The target was a HEAT repeat domain-containing protein from Pseudomonas.

Target sequence: MEIQVAIKELISMMNDSNKPNEVRAAAAEGLGYVGGSEARSTLAKMMTDSNKPNVVRAAAAKALGRATQR

Starting nanobody, numbered sequentially along the chain: QVQLVESGGGLVQAGGSLRLSCAASGSISNIDYQGWYRQAPGKERELVAAIFGSGTIEYADSVKGRFTISRDNAKNTVYLQMNSLKPEDTAVYYCNFLTTSIIRGRRRLFLYWGKGTPVTVSS

Predicted complex (target, then binder):
Amino acid sequence: MEIQVAIKELISMMNDSNKPNEVRAAAAEGLGYVGGSEARSTLAKMMTDSNKPNVVRAAAAKALGRATQR
Amino acid sequence: QVQLVESGGGLVQAGGSLRLSCAASGSISNIDYQGWYRQAPGKERELVAAIFGSGTIEYADSVKGRFTISRDNAKNTVYLQMNSLKPEDTAVYYCNFLTTSIIRGRRRLFLYWGKGTPVTVSS
């Protein structure tokens, strides 16, 4: 289940407040490429959370467009 | 059941303007995000502009200064004013909304997409 492990790792990275925002944004982009219902749900959660950094939320919104096709 | 309906697309010459609208049918509460995306043939669906629940607005770099996103909360409608249009803006434009509800003590997110409105910018 290599793809599901990758999804879990990307979700963990995007949500890790101890990582630079650029790294978290890259994780959001990766979720967009992987797609699937869990990736889309996690991206949507980030987009709706006003307490999260705007650069990560914007990256999640960008990734959601790509993830919708997957 | 909620449906999003885009309107205002069409054919326009380069340098022209269009105003897109996206209205939700049905009852919607707690809109936390409204966005505009576009997809050109052979390309992926890309973010154009977004309004987050906080009121923060984000634009794609390619449209900054030319496009303006706005909303009318009383009508559950989001708009995209597109000025100084270029042929590379040719795409199908889609809106989406994210809403949050509490159902039996659990937070539930609902994502709605419109069916798309075509925009063609001729040189």

All structures and binding outcomes here were predicted by computation, and none was measured.

## Design 1: F52V

The first replacement, F52V, changed a CDR2 phenylalanine that lay against target Met47 and Arg57. The design was far less likely to bind than the starting nanobody, by the model, and was dropped. No reliable binding pose emerged. Valine was probably too short to cover the surface reached by the ring.

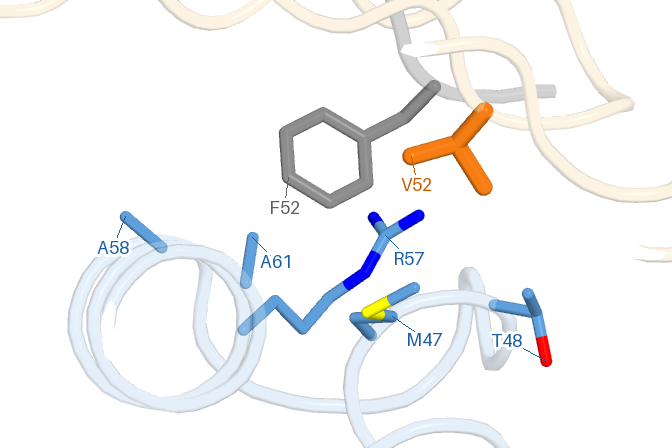
F52V near target Met47, Arg57 and Ala61, with the old side chain gray, the new one orange and target residues blue. Here and below, any dashes link polar atoms that lie close in one sampled model; some don't hold up in repeat predictions, and the text doesn't count them.

## Design 2: Y33I

Y33I replaced a CDR1 tyrosine that rested on target Met47 and Ala61. This design underperformed the start by a wide margin in silico and was discarded. The model could not place it with confidence, suggesting that a branched aliphatic chain was a poor substitute for a flat ring on this nonpolar patch.

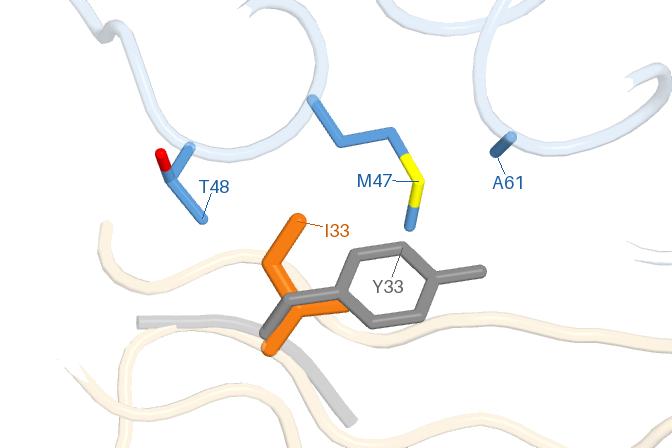
Y33I beside target Met47, Thr48 and Ala61.

## Design 3: S54D

In CDR2, S54D changed a serine that only grazed target Arg57. The design outperformed the start in silico and became the best design so far. Asp54 formed a salt bridge with Arg57 and contacted target Ser50. Placing a negative charge beside the positive arginine probably accounted for the gain.

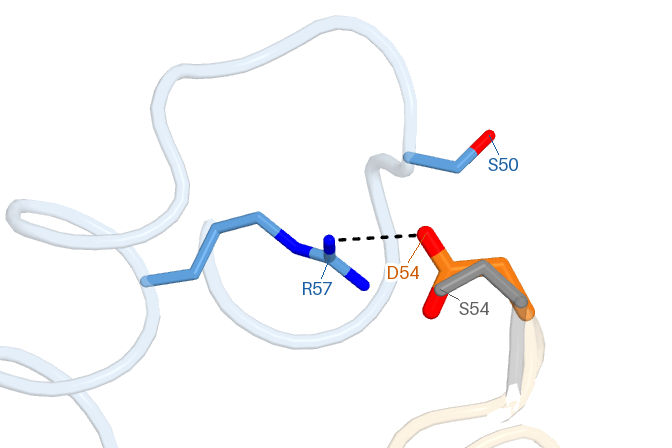
S54D with target Ser50 and Arg57.

## Design 4: Y33F

Y33F removed the hydroxyl from the CDR1 ring that contacted target Met47 and Ala61. The design was about as likely to bind as the best design so far, by the model, and was not kept. Phe33 retained both contacts, with small shifts elsewhere in the interface. The ring therefore appeared to matter more than its hydroxyl.

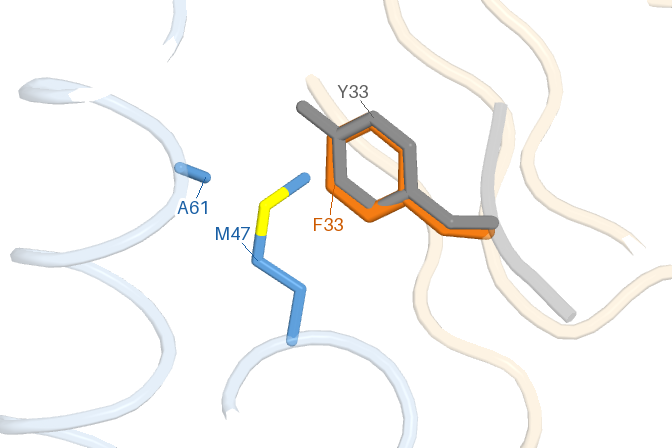
Y33F next to target Met47 and Ala61.

## Design 5: L109F+L111F

L109F+L111F enlarged two CDR3 leucines: Leu109, which touched target Ala44 and Lys45, and Leu111, which touched target Leu64. In silico, the pair roughly matched the best design so far and was not adopted. Both rings kept those contacts, while Phe109 also reached target Thr48 and Phe111 reached target Arg40 and Ala44. Touching more residues thus brought no evident advantage.

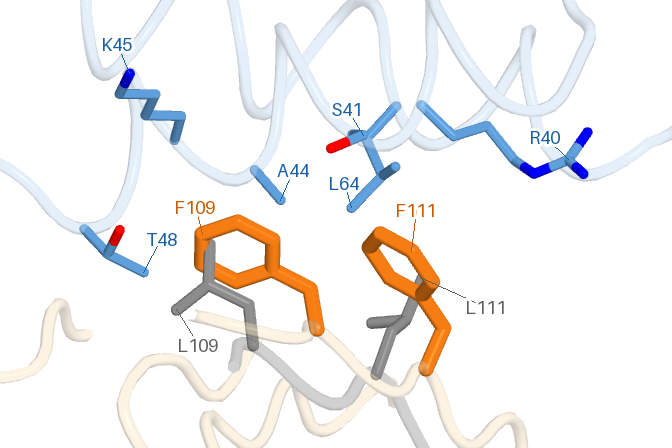
L109F+L111F among target Arg40, Ala44, Lys45, Thr48 and Leu64.

## Design 6: L109V

L109V shortened the CDR3 side chain lying on target Ala44 and Lys45. By the model, this design was more likely to bind, and it took over as the best design so far, with Asp54 retained.

Val109 held the same contacts, but new ones appeared elsewhere. Binder Thr100 met target Thr48, binder Arg107 hydrogen-bonded to the backbone of target Lys45, and binder Trp113 met target Leu64. The smaller residue may have let CDR3 settle more closely against the helix.

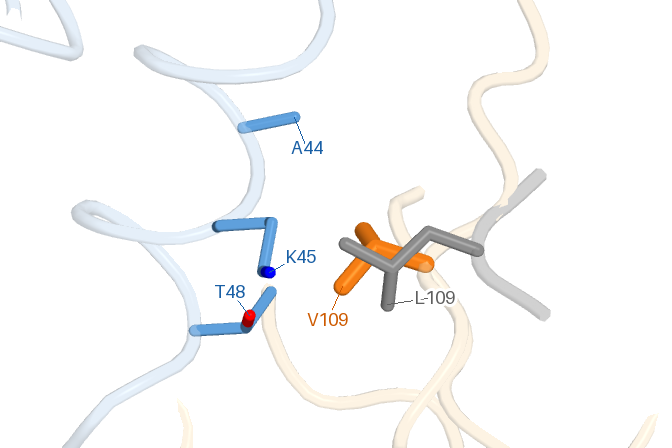
L109V by target Ala44, Lys45 and Thr48.

## Design 7: D32N

D32N neutralized a CDR1 aspartate in contact with target Thr48. The design performed on a par with the best design so far in silico and was set aside. Asn32 still touched Thr48, and binder Arg107 gained a hydrogen bond to that residue's backbone. The negative charge seemed unimportant beside this uncharged partner.

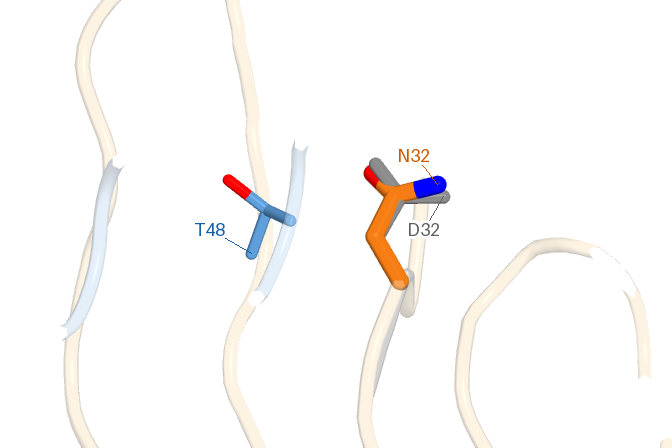
D32N alongside target Thr48.

## Design 8: R107G

R107G removed a CDR3 side chain from a position that hydrogen-bonded to target Thr48 and the backbone of target Lys45. The result was less likely to bind than the best design so far, by the model, so the arginine stayed.

Gly107 made no lasting target contact, and binder Trp113 left target Leu64. New contacts from binder Arg45 to target Gln69 and from binder Val109 to target Thr48 did not compensate. The lost hydrogen bonds were a plausible cause, although glycine may also have loosened the loop.

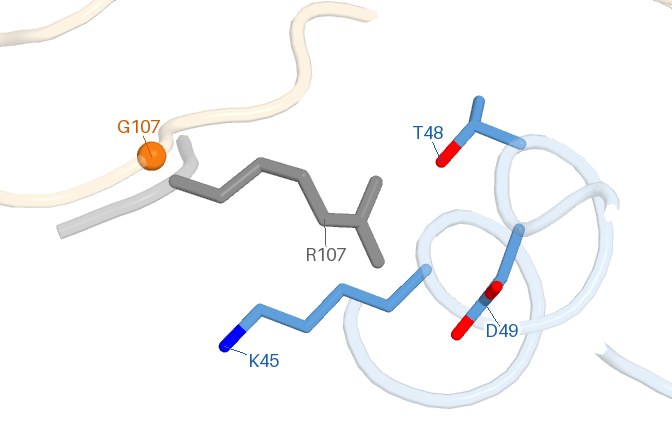
R107G near target Lys45, Thr48 and Asp49.

## Design 9: F52L

F52L put leucine in place of the CDR2 ring, which now contacted target Met47, Arg57 and Ala61. The design heavily underperformed the best design so far in silico and was rejected. Its position on the target was uncertain. Leucine is hydrophobic and longer than valine, so the result suggested a need for the ring's flat shape.

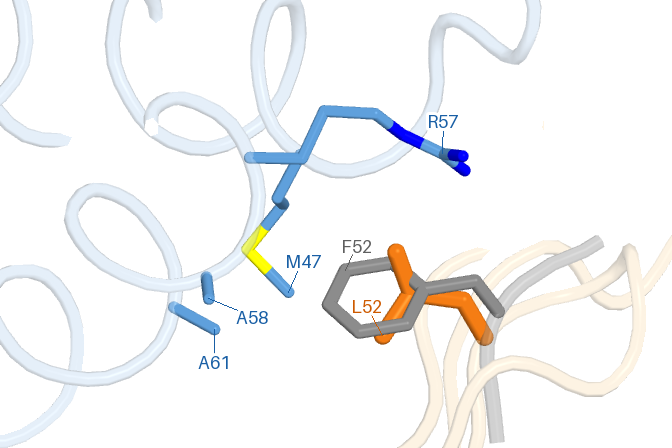
F52L facing target Met47, Arg57, Ala58 and Ala61.

## Design 10: F52I

F52I substituted isoleucine for the same ring on target Met47, Arg57 and Ala61. By the model, binding was much less likely than for the best design so far, and Phe52 was retained.

Ile52 touched target Arg57 and Ala58 but missed Met47 and Ala61. Binder Thr56 gained a hydrogen bond to target Asn54, while the salt bridge from binder Asp54, the contact from binder Thr100 and the bond from binder Arg107 to the target's Lys45 backbone disappeared. The ring apparently helped position both CDR2 and CDR3.

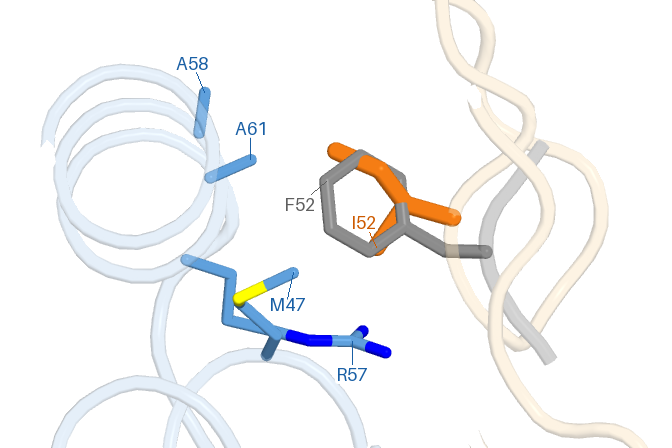
F52I amid target Met47, Arg57, Ala58 and Ala61.

## Design 11: F52Y+N96S

F52Y+N96S added a hydroxyl to the ring contacting target Met47, Arg57 and Ala61, and shortened a CDR3 asparagine that just brushed target Leu64. The pair greatly underperformed the best design so far in silico, and neither replacement was kept.

Tyr52 only skimmed the ring's former partners and target Ala58, and Ser96 had no consistent target contact. The hydroxyl may have prevented close packing, but the two effects could not be separated.

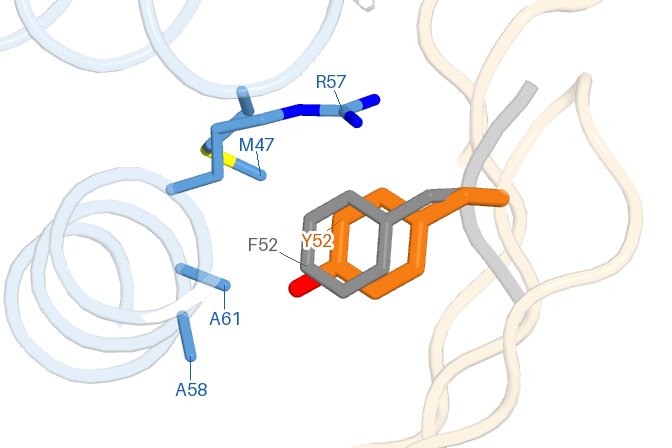
F52Y, one of the two replacements, with target Met47, Arg57, Ala58 and Ala61.

## Design 12: R107I+V109F

R107I+V109F changed two CDR3 residues: the arginine that hydrogen-bonded to target Lys45 and Thr48, and the valine on target Ala44 and Lys45. This design was far less likely to bind than the best design so far, by the model, and was abandoned.

Ile107 made no stable target contact, whereas Phe109 extended to target Thr48. Framework contacts also rearranged, with binder Leu47 leaving target Ala61 and binder Glu44 losing its packing against target Arg66. Losing the arginine and adding bulk at binder position 109 may both have contributed.

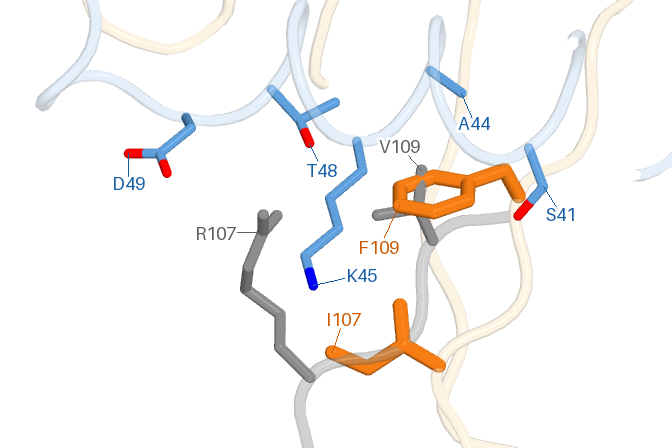
R107I+V109F beside target Ala44, Lys45, Thr48 and Asp49.

## Design 13: Y33F+L111M

Y33F+L111M altered the CDR1 tyrosine on target Met47 and Ala61 together with the CDR3 leucine on target Leu64. The combination outperformed the best design so far in silico and succeeded it, keeping Asp54 and Val109.

Both new residues touched the same partners as before, so the contacts did not explain the gain. Flexible methionine may have fitted Leu64 better. However, L111M was never tested alone, and Y33F had been neutral only in an earlier background, so neither could be credited individually.

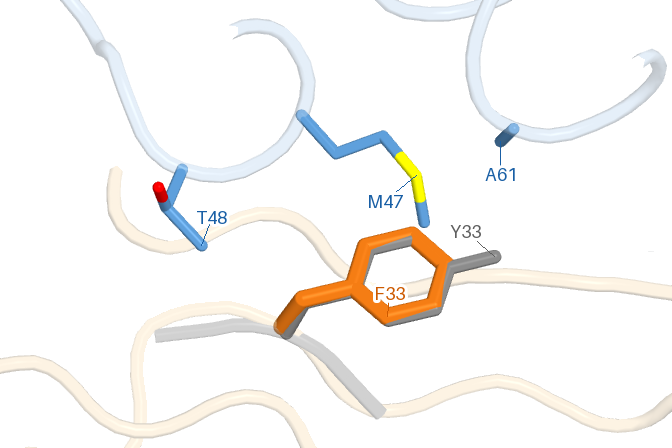
Y33F, one replacement of the pair, against target Met47, Thr48 and Ala61.

## Design 14: L98Y

L98Y replaced a CDR3 leucine nestled against target Ala44, Met47 and Thr48. The model rated the design much less likely to bind than the best design so far, and the leucine remained.

Tyr98 touched the same residues, but binder Thr100 lost target Thr48, binder Met111 lost target Leu64, and the salt bridge from binder Glu44 to target Arg70 broke. The larger ring probably pushed neighboring parts of the interface apart.

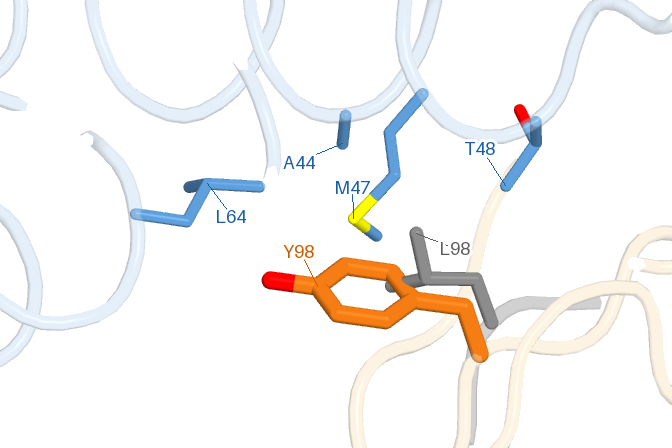
L98Y with target Ala44, Met47, Thr48 and Leu64.

## Design 15: D32Q

D32Q exchanged the CDR1 aspartate beside target Thr48 for a longer, neutral side chain. In silico, the design was roughly level with the best design so far and was not carried forward. Gln32 preserved the contact, again suggesting that this position accepted different polar residues.

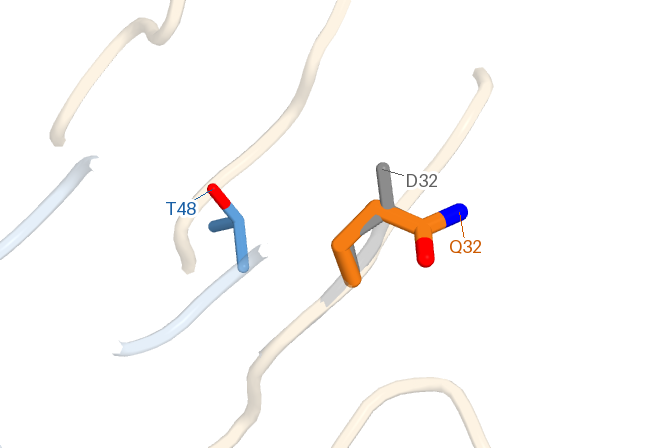
D32Q next to target Thr48.

## Design 16: F52A+L98R

F52A+L98R removed the CDR2 ring on target Met47, Arg57 and Ala61 and put a charge in place of the CDR3 leucine on target Ala44, Met47 and Thr48. The design underperformed the best design so far by a large margin in silico and was dropped. No dependable pose was found. Alanine probably left a gap and arginine probably suited its largely nonpolar site poorly, though neither was tested alone.

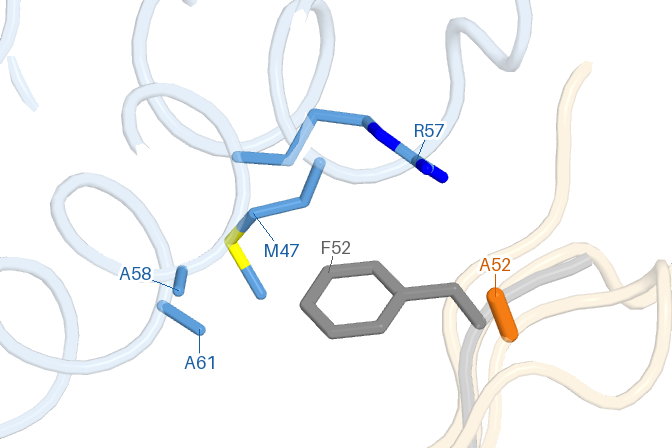
F52A near target Met47, Arg57, Ala58 and Ala61, with the variant laid onto the earlier design's pose.

## Design 17: T56S

T56S removed a methyl group from a CDR2 threonine that lightly touched target Asn54 and Arg57. By the model, the design was about as likely to bind as the best design so far, which stayed in place. Ser56 made the same faint contacts, although binder Asp54 lost target Ser50. The methyl appeared to contribute little at this edge.

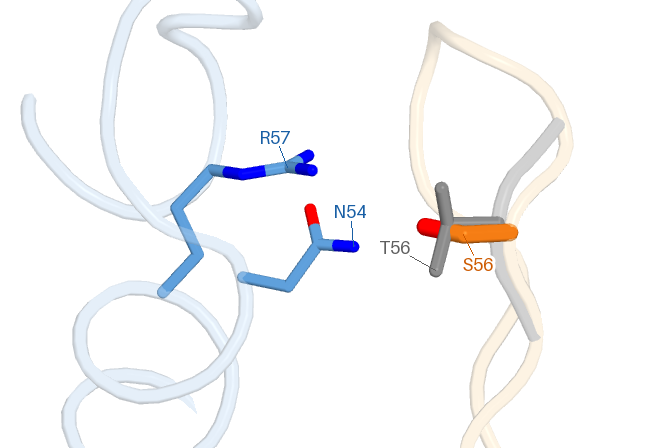
T56S by target Asn54 and Arg57.

## Final design and target preferences

Design 13 was the best overall. It carried Y33F+S54D+L109V+L111M, had a confidently predicted interface, and was far more likely to bind than the start, by the model.

Final sequence: QVQLVESGGGLVQAGGSLRLSCAASGSISNIDFQGWYRQAPGKERELVAAIFGDGTIEYADSVKGRFTISRDNAKNTVYLQMNSLKPEDTAVYYCNFLTTSIIRGRRRVFMYWGKGTPVTVSS

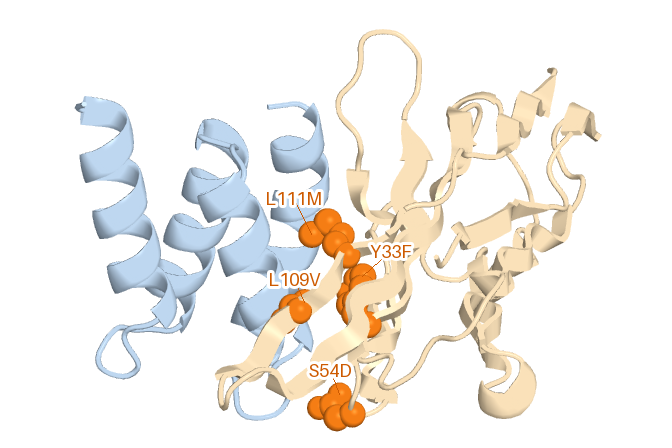
The final complex, with the target pale blue, the binder pale orange and side chains that differ from the start as orange spheres.

The predictions favored a close hydrophobic fit around target Met47, supplied by binder Phe52, an aromatic ring at position 33 and Leu98. Around this core, they favored binder Asp54 opposite target Arg57, Arg107 for hydrogen bonding to target Thr48, and compact Val109 on target Ala44 and Lys45. Binder Met111, paired with Phe33, suited target Leu64.

The framework also carried part of the modelled interface, though it was never varied. Binder Tyr37 and Gln39 hydrogen-bonded to the target's Ala61 backbone and Gln69, respectively, and binder Glu44 formed salt bridges with target Arg66 and Arg70. Binder positions 32 and 56 tolerated the polar replacements tried.

The predictions argued against aliphatic residues in place of the rings at binder positions 33 and 52, a bulky ring at 98, and removal of Arg107.